# Designing a minibinder for a probable nicotinate-nucleotide adenylyltransferase

A bulky tryptophan, set in a helix with a leucine and an arginine close by, marks the site studied here. The target is a probable nicotinate-nucleotide adenylyltransferase from Alphaproteobacteria, possibly a single domain of it, and the binder has 66 residues. All structures and outcomes are computed, not measured: each effect comes from comparing predicted interfaces.

Target sequence: MRVGLLGGSFNPPHEGHLHVADTARNALGLHKVVWLVSPQNPLKGTVETAPQADRISAVRRLARPPVNAVTGIEADLGSPYTVDTLAWLRRRWPSVRFFWLMGSDNLMGLTRWRRWRDLPRLVEVAVAPRPGSSVRGRLAPGGRLLARSGRARFLEAPFNMASSTKLRERAKARL

Starting binder: MAVTLEDLERRFGPYLIELIIFLHAIGEDPAREAFSDPENRERFLRYAREGRVDEFVAELRAARRR

Each round makes replacements in the parent, the best binder so far. They carry forward only if the variant outperforms it.

## Round 1: I21N + E50W

The starting binder has no reliable placement on the target, so its Ile21 (helix 2) and Glu50 (helix 4) have no known partners. What happens with asparagine and tryptophan there?

Result: The pair underperforms in silico. The placement stays uncertain, leaving no contacts to explain why.

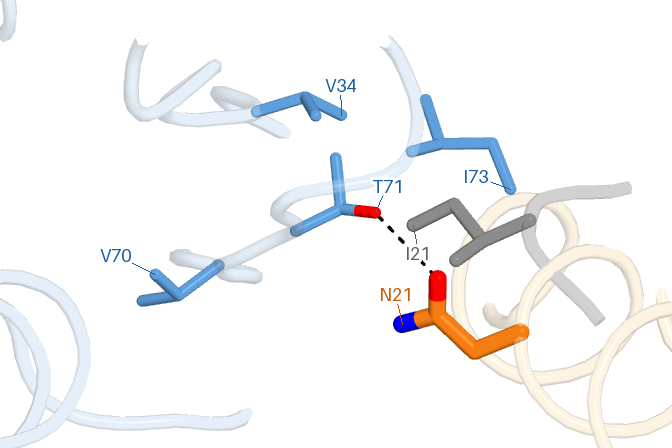
I21N near the target's Val34, Val70, Thr71 and Ile73, with the old side chain gray, the new one orange and target residues blue. Each close-up shows one of several predicted models, with close polar atoms joined by dashes; the text counts only contacts that most of the models share.

## Round 2: R49M + E55D

The binder's Arg49 (helix 4) and Glu55 (helix 5) also lack known partners. How does it fare with methionine and a shorter acid?

Result: This variant outperforms the start in silico and becomes the parent. The binder now settles on the target, with Met49 grazing the target's Pro65 and Asp55 forming a salt bridge to its Arg60. That charge pair may help position it, though this round cannot separate the two replacements.

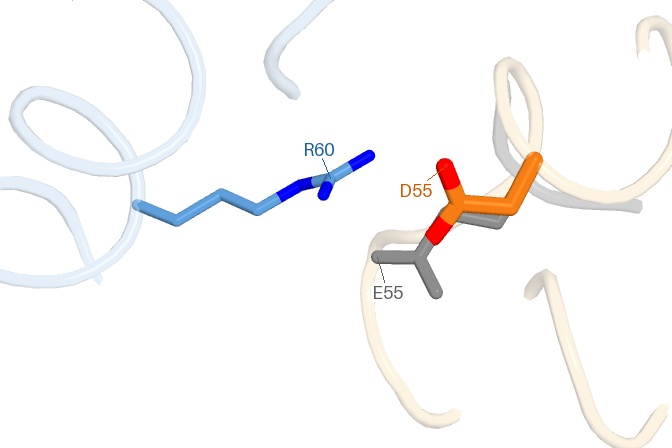
E55D beside the target's Arg60.

## Round 3: H24R

In helix 2, the binder's His24 hydrogen-bonds to the target's Thr85 and rests against both it and Trp88. What does a longer, positive side chain do?

Result: H24R is expected to help and is carried forward. Arg24 keeps the hydrogen bond and the tryptophan contact while reaching the target's Glu74. Its long stem probably suits the aromatic ring, and its charge the nearby acid.

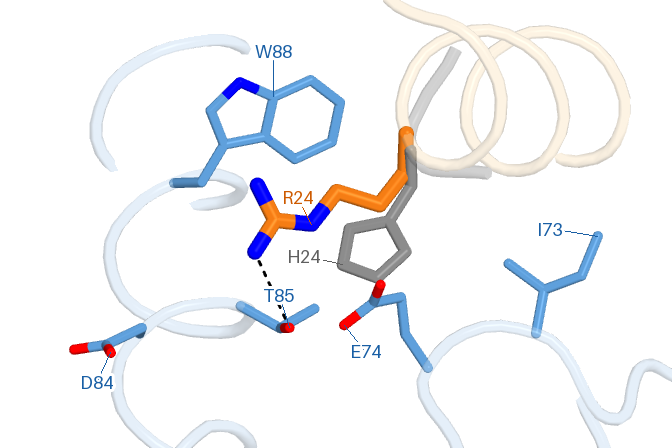
H24R among the target's Ile73, Glu74, Asp84, Thr85 and Trp88.

## Round 4: L23Q + R24M

The binder's Leu23 lies against the target's Trp93, while Arg24 meets the target's Glu74, Thr85 and Trp88. What if the first turns polar and the second nonpolar?

Result: The variant underperforms badly in silico, and its placement becomes unreliable. Glutamine brings an amide to a greasy contact, and methionine lacks arginine's hydrogen-bond donors. Either could be responsible.

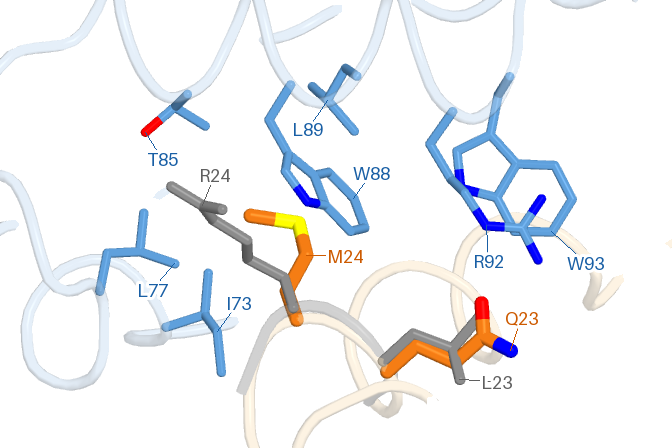
R24M + L23Q near the target's Thr85, Trp88, Leu89 and Trp93.

## Round 5: R24F + E50L

The binder's Arg24 supplies a hydrogen bond to the target's Thr85, and its Glu50 just brushes the target's Arg60 and Pro65. How do two hydrophobic residues compare?

Result: Together they are expected to hurt. Phe24 touches the target's Ile73, Glu74, Thr85 and Trp88 but makes no hydrogen bond, and Leu50 finds no lasting partner. Extra packing may not repay the lost polar chemistry, although the cost cannot be assigned to one position.

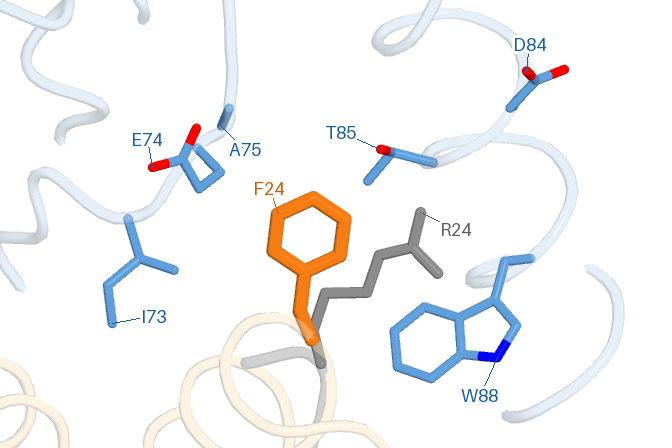
R24F with the target's Ile73, Glu74, Thr85 and Trp88.

## Round 6: P14Y

Pro14, in a binder loop, lightly touches the target's Lys32. What follows from putting a large aromatic residue here?

Result: In silico, P14Y underperforms. Tyr14 leans on the target's Pro66, and the binder's Glu9 gains a salt bridge to the target's Arg92. These gains do not explain the decline; perhaps proline's rigidity shapes the loop.

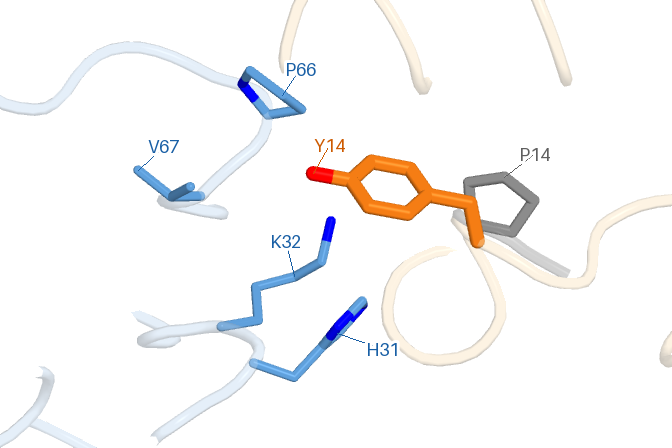
P14Y near the target's His31, Lys32, Pro66 and Val67.

## Round 7: R24T + A25V

Next to Arg24 and its partners on the target (Glu74, Thr85 and Trp88), the binder's Ala25 sits against the target's Ile73. How do two β-branched residues fare?

Result: They are expected to hurt greatly, and no dependable arrangement remains. Threonine may be too short to replace arginine, valine may crowd the alanine's space, and both are poorer helix formers.

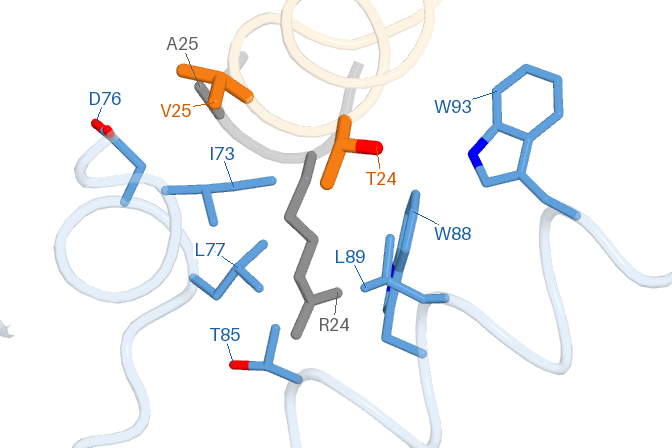
R24T + A25V near the target's Ile73, Thr85 and Trp88.

## Round 8: D55E

In the current parent, the binder's Asp55 only skims the target's Arg60. What does restoring the longer glutamate do?

Result: D55E underperforms the parent in silico. Yet Glu55 forms a salt bridge with the target's Arg60, and the binder's Glu9 forms another with the target's Arg92. The contacts leave the preference for aspartate unexplained, and show that added salt bridges need not improve a design.

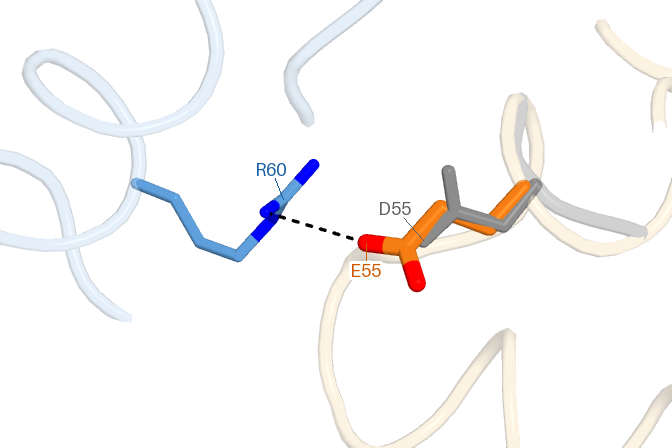
D55E beside the target's Arg60.

## Round 9: D54E + D55M

In helix 5, the binder's Asp54 hydrogen-bonds to the target's Thr71 and the backbone of Gly72, and nestles against Thr71 and Ile73. Its neighbor Asp55 skims the target's Arg60. What if both are lengthened and the second loses its charge?

Result: A large drop follows in silico, with no credible placement left. Hydrogen bonds depend on geometry, so an extra methylene at 54 could disrupt them, though Met55 may share the blame.

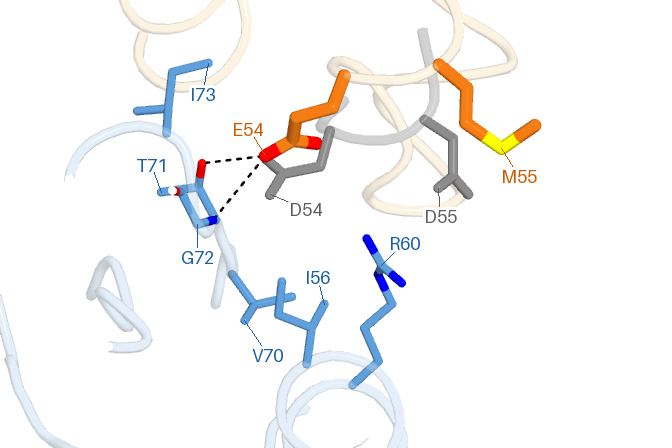
D54E + D55M near the target's Arg60, Thr71, Gly72 and Ile73.

## Round 10: E18F + E50H

The binder's Glu18, in helix 2, forms a salt bridge with the target's Lys32, while Glu50 brushes the target's Arg60 and Pro65. What happens when rings replace both acids?

Result: The pair is expected to hurt severely, and the binder's position becomes uncertain. Losing the charge pair with the lysine is a plausible cause, but His50 is not tested alone.

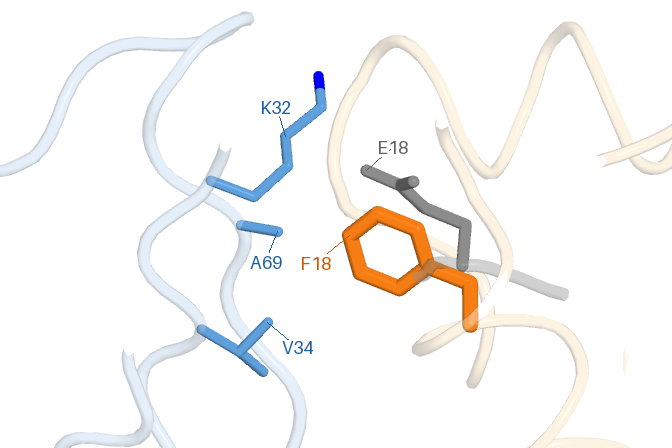
E18F near the target's Lys32, Val34 and Ala69.

## Round 11: R52E

The binder's Arg52, in helix 5, lies against the target's Arg60, bringing like charges together. What does reversing its charge do?

Result: The variant performs about equally in silico, so the parent stays. Glu52 rests on the same arginine without forming a salt bridge, suggesting that this contact depends little on charge.

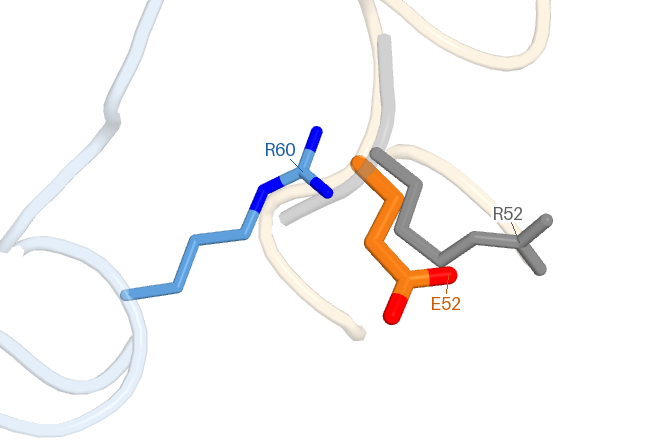
R52E beside the target's Arg60.

## Round 12: E28M

In helix 3, the binder's Glu28 lies along the target's Arg92 and forms a salt bridge with it. How does methionine compare?

Result: E28M is expected to hurt. Met28 makes only glancing contact with the target's Trp88 and Arg92, which probably cannot make up for the lost charge pair.

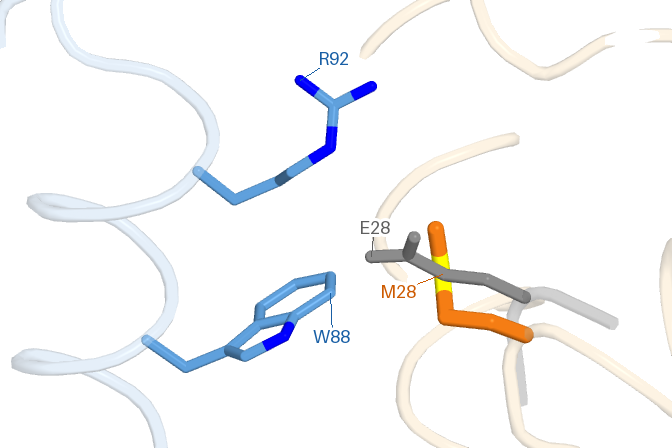
E28M near the target's Trp88 and Arg92.

## Round 13: I17M

The binder's Ile17, in helix 2, touches the target's Met1, Val3 and Lys32. What changes with a longer, unbranched side chain?

Result: I17M outperforms the parent in silico and is kept. Met17 retains the target's Val3 and Lys32 and trades Met1 for Val34 and Phe98, probably because its flexible chain reaches further into this hydrophobic patch. Nearby, the binder's Pro14 gains a backbone hydrogen bond to the target's Lys32, while the binder's Tyr15 and Glu18 meet the target's Pro66 and Ala69, respectively.

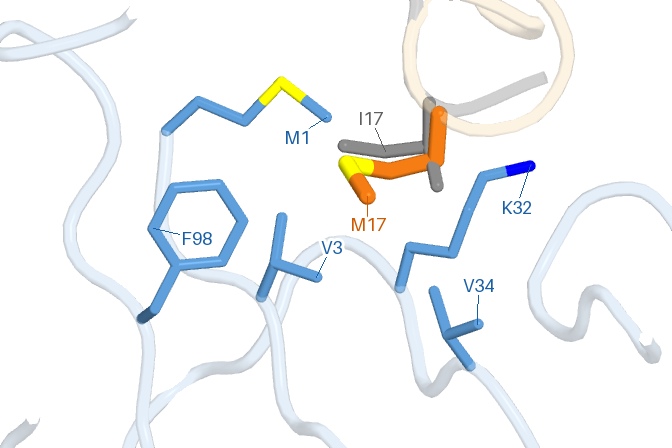
I17M among the target's Met1, Val3, Lys32, Val34 and Phe98.

## Round 14: I21E

The binder's Ile21 now rests against the target's Thr71 and Ile73. What does an acid do here?

Result: I21E underperforms by a wide margin in silico, and the complex is no longer modelled with confidence. Burying a charge against a largely nonpolar surface is the likely cost.

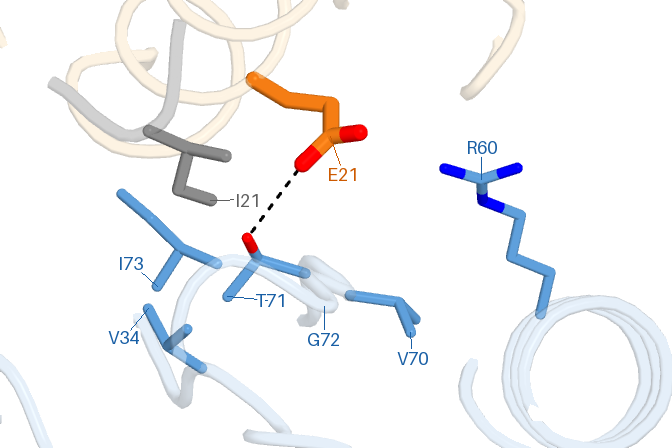
I21E near the target's Val34, Val70, Thr71 and Ile73.

## Round 15: L16F

Leu16, in the binder's helix 2, makes only faint contact with the target's Met1. How does a larger, aromatic residue fare?

Result: L16F is expected to help and joins the parent. Phe16 fits against the target's Met1, Val3 and Lys32, apparently filling space that leucine left open. The binder's Val3 gains a backbone hydrogen bond to the target's Arg92, and its Leu5 reaches the target's Met1 and Val96. The close approach of like charges between binder Arg52 and target Arg60 also eases.

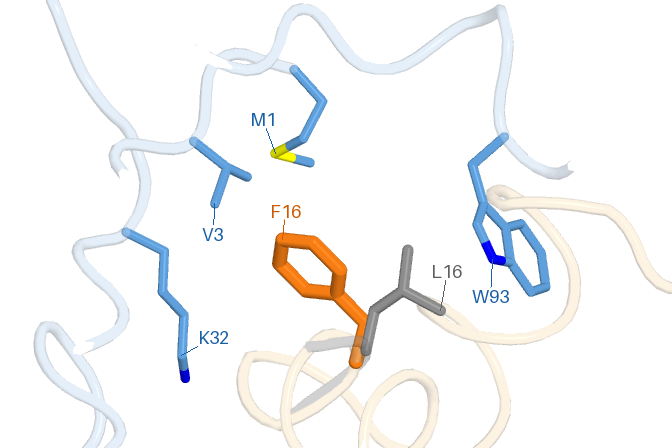
L16F with the target's Met1, Val3, Lys32 and Trp93.

## Round 16: L23F

The binder's Leu23 lies against the target's Trp93. What happens if one ring meets another?

Result: L23F makes little difference in silico and is not kept. Phe23 holds the tryptophan contact, but the binder's Ile21 and Arg24 lose touch with the target's Ile73 and Glu74, respectively. Either hydrophobic residue seems adequate.

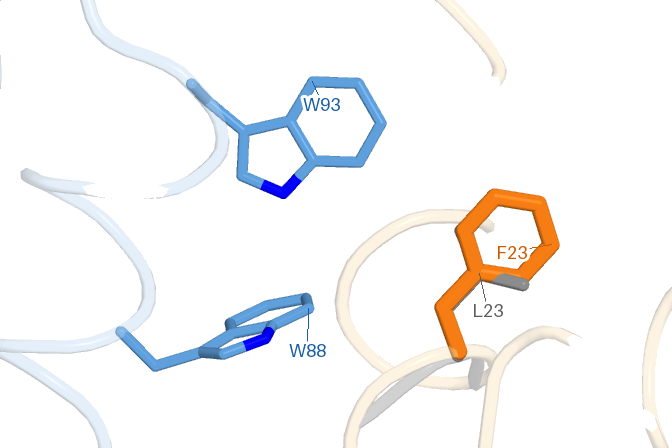
L23F beside the target's Trp88 and Trp93.

## Round 17: Y15F

Tyr15, in a binder loop, leans on the target's Pro66. What does removing its hydroxyl do?

Result: Y15F is expected to hurt considerably. Phe15 still meets the proline, and the binder's Arg24 and Asp55 gain salt bridges to the target's Glu74 and Arg60, respectively. The binder's Ile21 loses contact with the target's Ile73, but so it does in round 16 without evident harm. The contacts do not explain so large a drop.

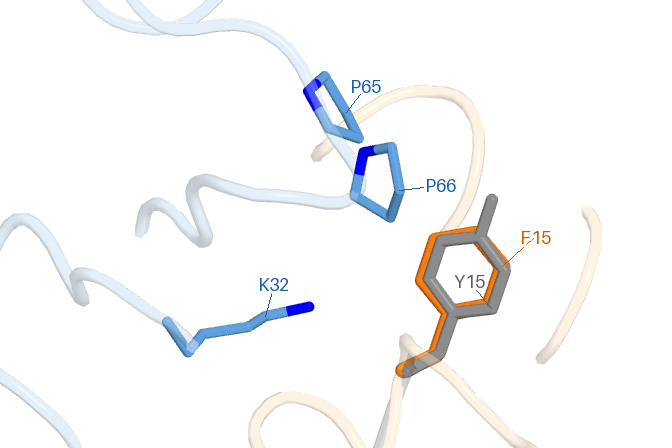
Y15F near the target's Lys32, Pro65 and Pro66.

## The final design

The best design is the round 15 variant, carrying L16F + I17M + H24R + R49M + E55D. It far outperforms the start in silico, and its interface is predicted with confidence.

Final binder: MAVTLEDLERRFGPYFMELIIFLRAIGEDPAREAFSDPENRERFLRYAMEGRVDDFVAELRAARRR

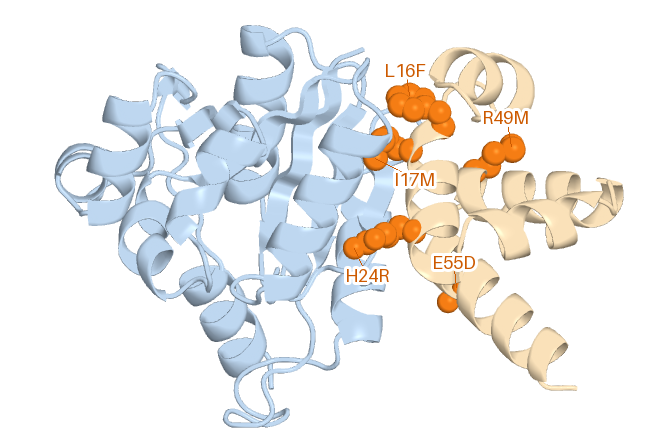
The whole final complex, with the target pale blue, the binder pale orange and side chains that differ from the start as orange spheres.

## What this target wants from a binder

The predictions favor a largely hydrophobic face on binder helix 2. Aromatic Phe16 and flexible Met17 cover the patch around the target's Val3, with the methionine reaching Val34 and Phe98. The binder's Ile21 and Ala25 meet the target's Ile73. Its Ile20 lies against the target's Trp88 and Trp93, and either leucine or phenylalanine at binder position 23 suits Trp93.

Around this core, they favor well-placed polar groups: binder Glu18 facing the target's Lys32, binder Glu28 facing the target's Arg92, and binder Asp54 hydrogen-bonding to the target's Thr71 and Gly72. Arginine does best among the residues tried at binder position 24, spanning the target's Trp88 and Glu74. The binder's Pro14, Tyr15 and Asp55 are also preferred, for less clear reasons, while position 52 tolerates either charge.

The predictions argue against an acid at binder position 21, removing the charge at 28 and dropping the hydroxyl at 15. Replacing Glu18, Ala25 or Asp54 also looks risky, though that evidence comes only from paired replacements.